Reshaping a minibinder against RPABC3

The target is RPABC3 from Euplotidae, a subunit shared by RNA polymerases I, II and III: MQNNILIDDTLKVKEVNRDGKHFDKVSRINGVTEVYEYEITLDVHADYIKEGSLYKIALTNEMDLDEEDSDYYGMSSLTETVFKDYDYVMHGKVFRFDIKDENNISQYISFGGLILKITGDIKYLKNLEIDSKVFLMLKECK

The starting binder has 68 residues: MEKFNAKDLKTYEEAYAFIMEKVEEYKKADEEEKEIYRKIIIAAALRYAKLANDAGKINYFQFKKYLN

Backbone model:
Amino acid sequence: MQNNILIDDTLKVKEVNRDGKHFDKVSRINGVTEVYEYEITLDVHADYIKEGSLYKIALTNEMDLDEEDSDYYGMSSLTETVFKDYDYVMHGKVFRFDIKDENNISQYISFGGLILKITGDIKYLKNLEIDSKVFLMLKECK
Amino acid sequence: MEKFNAKDLKTYEEAYAFIMEKVEEYKKADEEEKEIYRKIIIAAALRYAKLANDAGKINYFQFKKYLN
Repeated sequence: MQNNILIDDTLKVKEVNRDGKHFDKVSRINGVTEVYEYEITLDVHADYIKEGSLYKIALTNEMDLDEEDSDYYGMSSLTETVFKDYDYVMHGKVFRFDIKDENNISQYISFGGLILKITGDIKYLKNLEIDSKVFLMLKECK
Repeated sequence: MEKFNAKDLKTYEEAYAFIMEKVEEYKKADEEEKEIYRKIIIAAALRYAKLANDAGKINYFQFKKYLN
């Protein structure tokens, strides 16, 4: 089943830092994913994320409604299946990557000024190029 | 059988207004209709996020606030 999912993991939130300098509340969270052990630094709207909690996290390529076989709200069954399981979405663009060492890469994505940094093993964390457009999705685990 | 296409939402303001209208309808719908509204709202929210991002705006949408 191909659905352009680039990351699909469970994020354990280790730290939440509130920076009250913005017009709306934004928290910077730090955590690690359970399966691939990606290190995550992510800015989110603050009223939702709790330290010590688990969140499903997914990163998908932008799905163009014209390029899939979807032609209305239901789109393709794949898009419907992917998005119905999540309860928070942001649209962003990859703007930077750094090669940390031989086996690790960091990628940076901006969601209208909110930042996601993902660090992980280059064997698994790939297929993102500068200016690639993505959706980030989150769901609270119980 | 009405057909909704998220591409018909041309600005992020239009998309947001549409979403909020459908959220109000969702609240009054029965369980079968709620699934239809949920699909419509998800598609519109994806469109909204894209339009808002293209306009240089903060572009998150939190479904849980509206779709219990």

The site spans the target's strand from Asp87 to His91, nearby Phe135, and a stretch of loops and short helices from Glu62 to Lys84. The binder lays its second helix across this surface, runs its tail loop along the strand, and reaches target Tyr73 with its N-terminal loop. All structures and binding effects here are computed, so however plausible, they remain predictions. Each design modifies the reference, the best binder so far.

1. What happens to predicted binding with p.Asn59Lys/p.Phe61Tyr is that it goes down. In the reference's tail, Asn59 hydrogen-bonds to the backbone of target His91, and Phe61 pairs backbones with target Val89. The variant cannot be placed reliably, leaving the cause unclear.

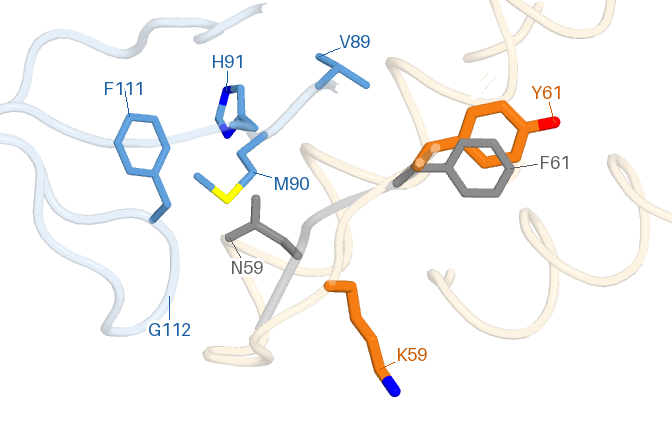
The p.Asn59Lys/p.Phe61Tyr substitutions near target Val89, Met90 and His91, with old side chains gray, new ones orange and target residues blue. In every panel, a dashed line is a polar contact in that particular model; the discussion ignores those that don't recur across predictions.

2. The modelled interface after p.Ala43Val/p.Phe61Leu is less stable. Ala43, in the binder's second helix, originally rests against target Met75. Leucine could in principle keep the backbone bond at 61, but no dependable complex emerges to show what changes.

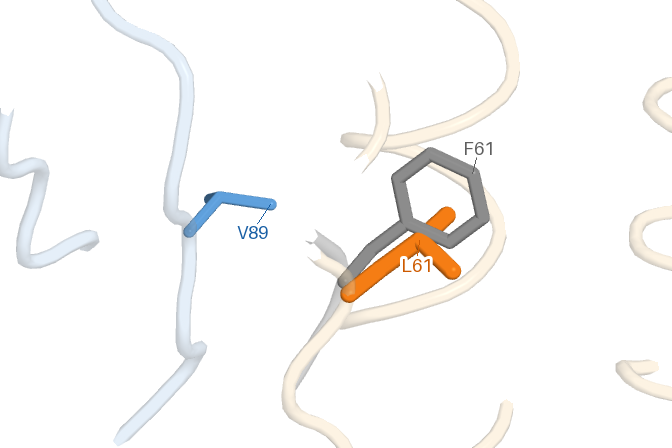
The p.Phe61Leu substitution beside target Val89.

3. Versus the reference, p.Ala6Val/p.Ala49Ser/p.Lys65Arg is predicted to bind about equally well. Binder Val6 gains a backbone hydrogen bond to target Tyr73, while the polar Ser49 only grazes target His91, which alanine packed against. Binder position 65 makes no lasting contact either way. Gain and loss may cancel.

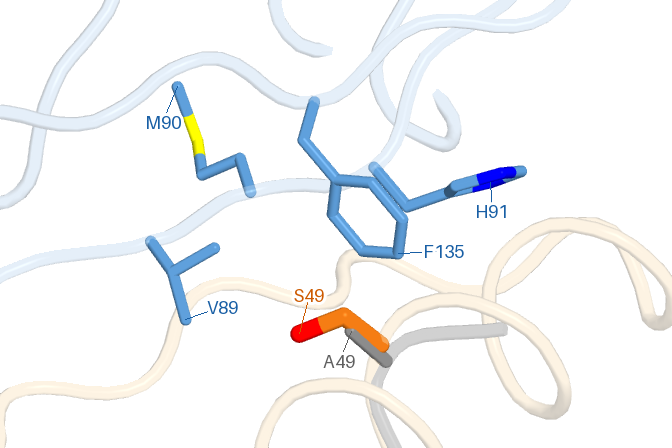
The p.Ala49Ser substitution with target Val89, Met90, His91 and Phe135.

4. With p.Lys3His/p.Ala43Met, the binder is expected to hold the target about as firmly. Its His3 finds target Asp71, but the longer Met43 simply meets target Met75, as alanine did. Binder Asp54 also loses its salt bridge to target Lys133.

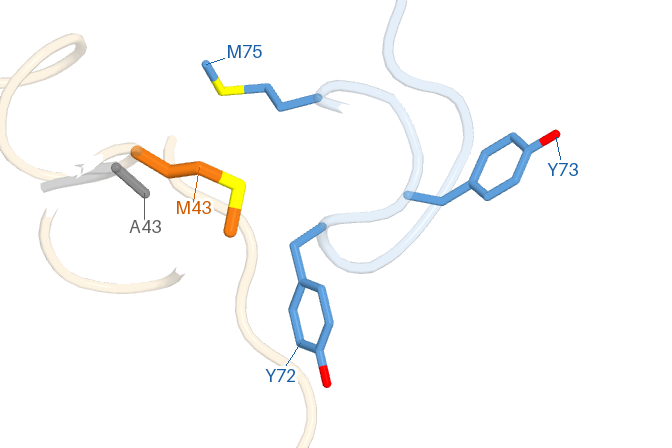
The p.Ala43Met substitution with target Tyr72, Tyr73 and Met75.

5. With p.Ile36Lys/p.Lys57Ala/p.Ile58Met, computed binding stays roughly put. Binder positions 36 and 57 only skim the target before and after, which may explain their tolerance. Met58, in the tail, now packs against target His45 without evident benefit.

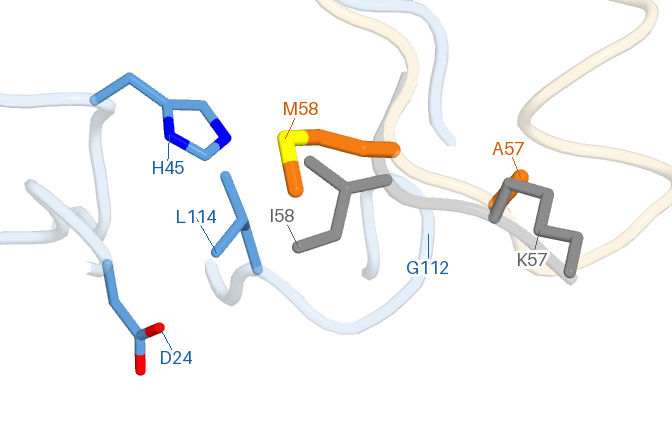
The p.Ile58Met/p.Lys57Ala substitutions with target Asp24, His45, Gly112 and Leu114.

6. The interface after p.Ile42Trp/p.Asn59Leu/p.Lys64Tyr is predicted to be less stable. In the reference, Ile42 sits against target Phe83 and Lys84, and Lys64 forms a salt bridge with target Glu140. Added bulk, lost charge or the loss of Asn59's polar amide could each matter, but the modelled complex is too uncertain to say.

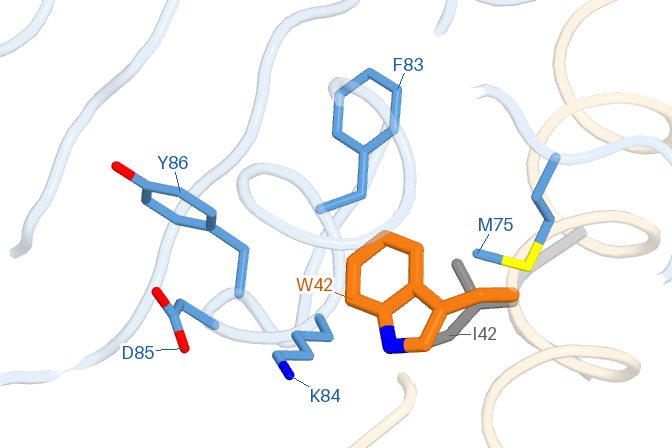
The p.Ile42Trp substitution near target Met75, Phe83 and Lys84.

7. Against the reference, p.Ala43Leu/p.Tyr60Phe binds about as well in the prediction. Binder Leu43 adds target Thr79 to its Met75 contact. Binder Phe60 gives up the hydrogen bond to target His45 but still packs against His45, Tyr88 and Met90, suggesting that the ring matters more than the hydroxyl.

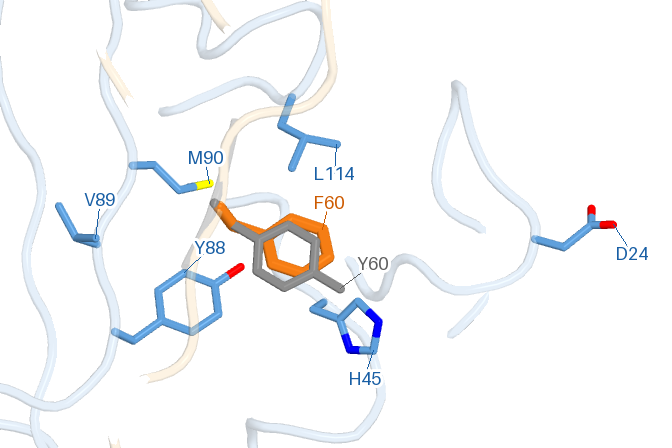
The p.Tyr60Phe substitution with target His45, Tyr88, Met90 and Leu114.

8. With p.Lys3Arg/p.Asn59Asp/p.Phe63Leu, the predicted hold on the target is less firm. The reference's Lys3 is peripheral, whereas its Phe63 lies against target Asp87 and Val89. Again there is no trustworthy placement. All three replacements of binder Asn59 share this fate, though none comes alone.

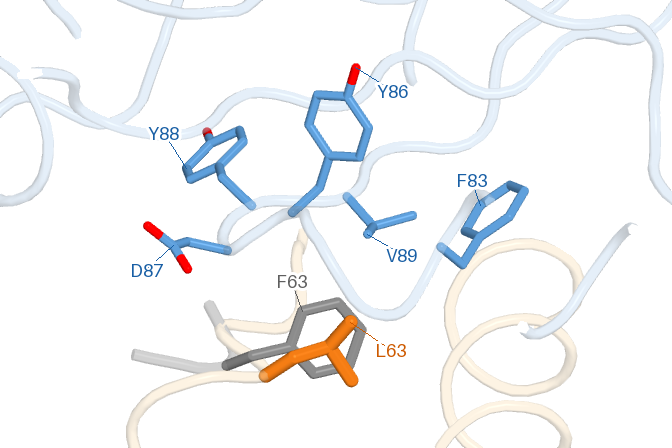
The p.Phe63Leu substitution with target Phe83, Asp87 and Val89.

9. What p.Lys3Glu/p.Lys57Gln does to predicted binding is leave it about level. Binder position 3 loses a glancing touch on target Tyr72, and 57 still just brushes target Gly112. Neither lysine seems important, and the loss of binder Lys64's salt bridge carries no clear cost.

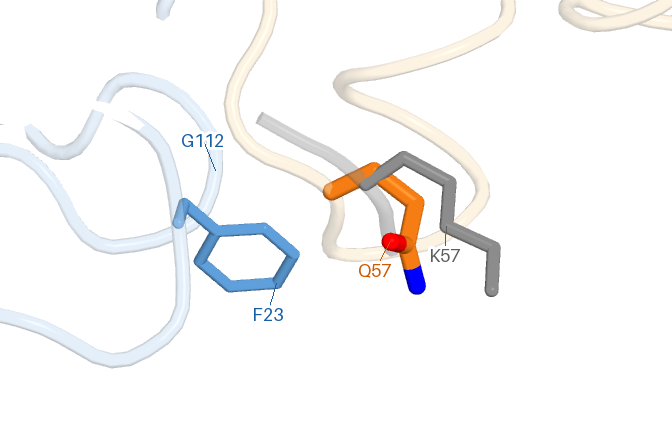
The p.Lys57Gln substitution near target Phe23 and Gly112.

10. The modelled interface after p.Ile58Pro/p.Gln62Ile is far more stable, and this becomes the reference. Binder Pro58 settles on target Leu114, which isoleucine only skimmed. Binder Ile62 extends glutamine's contact with target Tyr88 to His45 and Tyr48, while binder Tyr60 loses its hydrogen bond to His45. Proline may stiffen the tail and isoleucine suits aromatic neighbors, but their contributions cannot be separated.

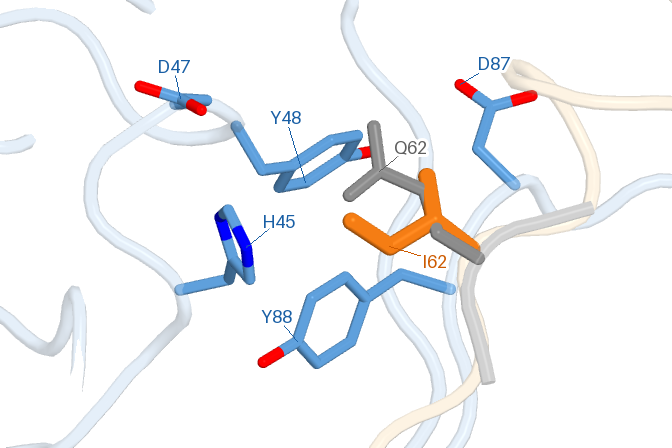
The p.Gln62Ile substitution with target His45, Tyr48 and Tyr88.

11. Versus the new reference, p.Lys3Asp/p.Ala43Leu/p.Lys50Ile is predicted to bind better, and all three carry forward. Binder Ile50 gives up a salt bridge to target Glu62 and packs among target Tyr73, His91 and Phe135. Binder Leu43 moves from target Met75 to Tyr73, Thr79 and Glu80, while Asp3 has no steady partner. Nonpolar packing plausibly outweighs the lost charge pair, although Leu43 brought no clear gain in design 7.

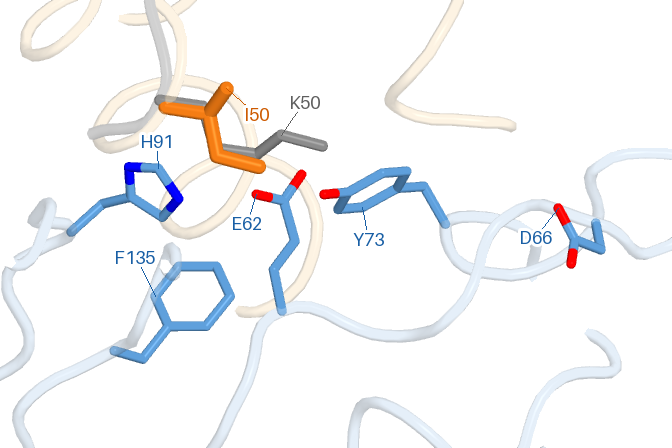
The p.Lys50Ile substitution with target Glu62, Tyr73, His91 and Phe135.

12. With p.Leu46Met/p.Phe63Tyr, the binder is expected to hold on far less firmly. Its Met46 trades target Val89 for Thr79. Its Tyr63 keeps the old contacts and adds hydrogen bonds to the backbone of target Phe83 and Tyr86, while its Lys64 loses the Glu140 salt bridge. Extra hydrogen bonds are no guarantee of a better design.

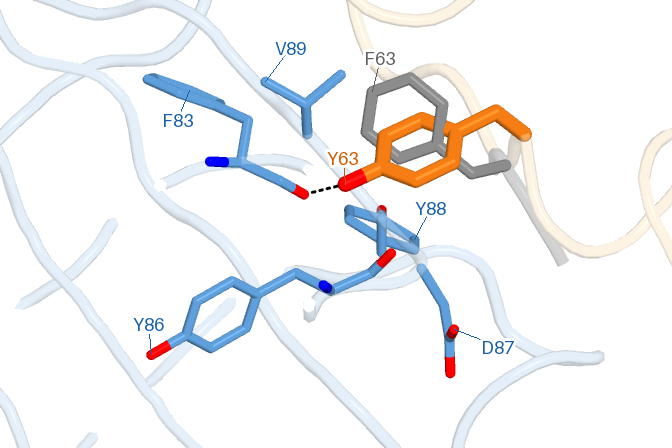
The p.Phe63Tyr substitution with target Phe83, Tyr86, Asp87 and Val89.

13. What happens to computed binding with p.Phe4Met/p.Phe63Tyr is that it drops sharply. Binder Phe4 had both packing and a backbone bond with target Met75; methionine keeps neither, and the neighboring loop loses contacts too. Binder Tyr63 again reaches target Tyr86, now without the extra hydrogen bonds. Its hydroxyl may be costly to bury, but it is never tested alone.

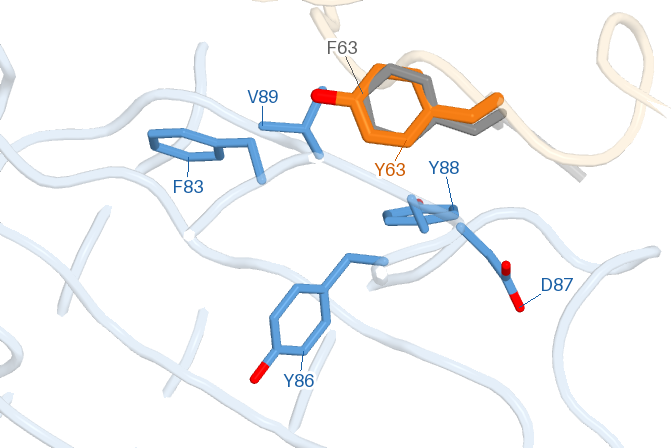
The p.Phe63Tyr substitution beside target Tyr86, Asp87 and Val89.

14. The interface after p.Ala49Val/p.Tyr60Phe is predicted to be more stable, making this the reference. Binder Val49 reaches target Phe135 as well as His91, plausibly filling space that alanine left. Binder Phe60 keeps tyrosine's packing on target His45, Tyr88, Met90 and Leu114, shedding a hydroxyl that had already lost its partner.

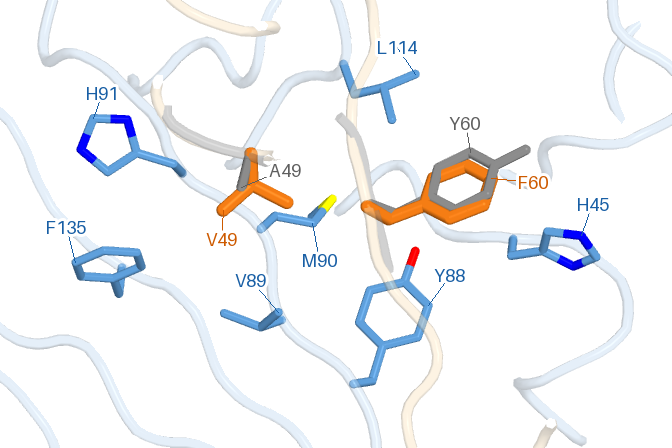
The p.Tyr60Phe/p.Ala49Val substitutions with target His45, Tyr88, Met90, His91, Leu114 and Phe135.

15. Compared with that reference, p.Met1Leu/p.Asp3Asn/p.Phe60Tyr binds far worse in the model. Binder Tyr60 loses target Leu114. Neither Leu1 nor Asn3 makes steady contact, yet the binder's N-terminal loop loses contacts with target Tyr73 and Met75. Since earlier references accommodated Tyr60, the hydroxyl alone is a doubtful explanation for so large a drop.

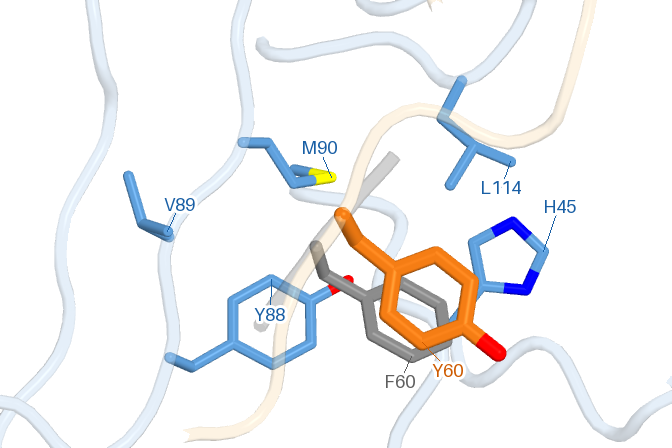
The p.Phe60Tyr substitution with target His45, Tyr88, Met90 and Leu114.

16. With p.Pro58Leu/p.Phe60Asp, the predicted grip is far weaker. Binder Leu58 keeps target Leu114 but loses Gly112. Binder Asp60 hydrogen-bonds to target His45 and Tyr88, yet no longer packs on His45 or Leu114. A small charged group is probably a poor stand-in for a ring here, and losing proline may loosen the tail.

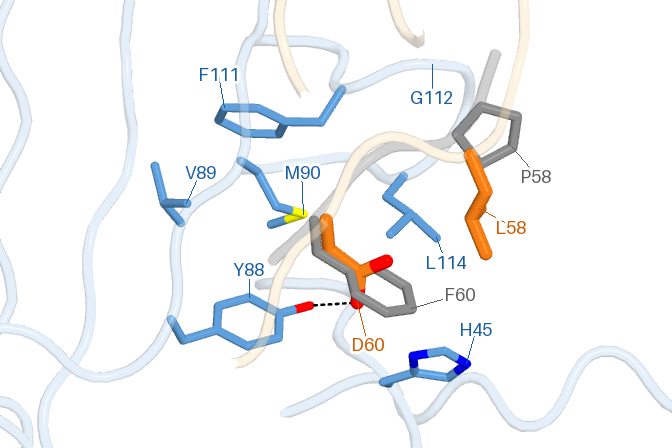
The p.Phe60Asp/p.Pro58Leu substitutions with target His45, Tyr88, Met90, Gly112 and Leu114.

17. With p.Asn5Phe/p.Leu46Ala/p.Asp54Glu, expected binding falls steeply. Binder Phe5 leaves target Tyr73 for Asp66 and Gly74. Binder Ala46 picks up target Leu65 but lets go of Phe135, and Glu54 loses aspartate's salt bridge to target Lys133. Any of these could contribute, though that bridge vanished in design 4 without clear harm.

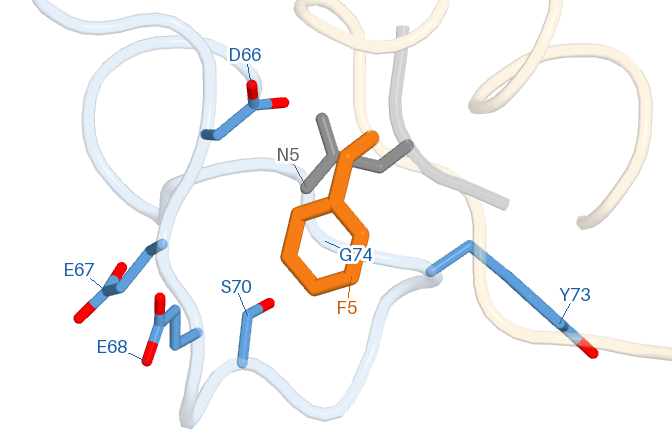
The p.Asn5Phe substitution with target Asp66, Tyr73 and Gly74.

18. The modelled interface after p.Val49Ile/p.Asn53Asp/p.Asp54Glu is far less stable. The binder shifts, and its Ile49 swaps target Phe135 for Val89 and Met90. Binder Asp53 keeps a hydrogen bond to target His91 but loses the one to Gly112's backbone, perhaps because aspartate lacks asparagine's donor group. Glu54 again finds no partner.

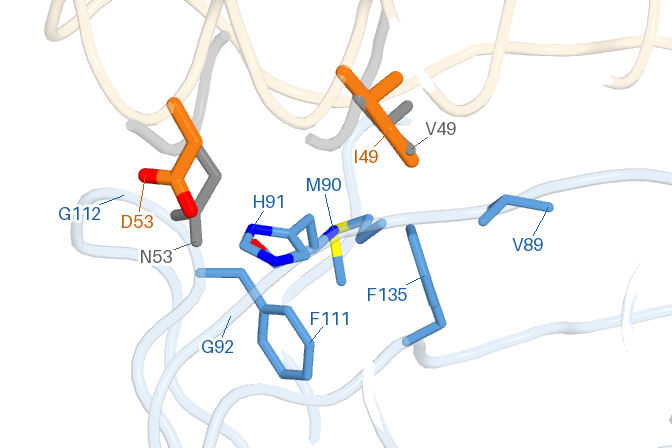
The p.Asn53Asp/p.Val49Ile substitutions with target Val89, Met90, His91, Gly112 and Phe135.

The best overall is design 14, which has a confidently modelled interface and is predicted to bind far better than the start. It carries p.Lys3Asp/p.Ala43Leu/p.Ala49Val/p.Lys50Ile/p.Ile58Pro/p.Tyr60Phe/p.Gln62Ile.

Its sequence is: MEDFNAKDLKTYEEAYAFIMEKVEEYKKADEEEKEIYRKIIILAALRYVILANDAGKPNFFIFKKYLN

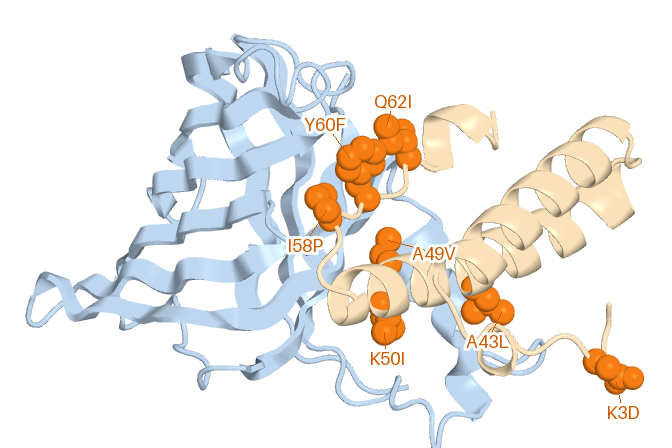
The final complex, with the target pale blue, the binder pale orange and side chains that differ from the start as orange spheres.

So what does this target want? Substitutions always come in groups here, so single-position advice is inference. The predictions favor a nonpolar face on the binder's second helix: Leu43 against target Tyr73 and Thr79, Leu46 against Phe83 and Phe135, and Val49 and Ile50 against His91 and Phe135. They also favor a tail whose backbone pairs with the target strand, with Pro58, Phe60, Ile62 and Phe63 covering the patch around target His45, Tyr88, Val89 and Leu114.

Around that core, the favored binder keeps its amides Asn53 and Asn59 at target His91, its short acidic Asp54 at target Lys133, and its loop from Phe4 to Lys7 on target Tyr73 and Met75. Binder positions 36, 57 and 65 look permissive. The predictions argue for caution about replacing Asn59, Phe61 or Leu46, adding a hydroxyl at 63, or putting a charge at 53 or 60, and against trading nonpolar packing for extra hydrogen bonds.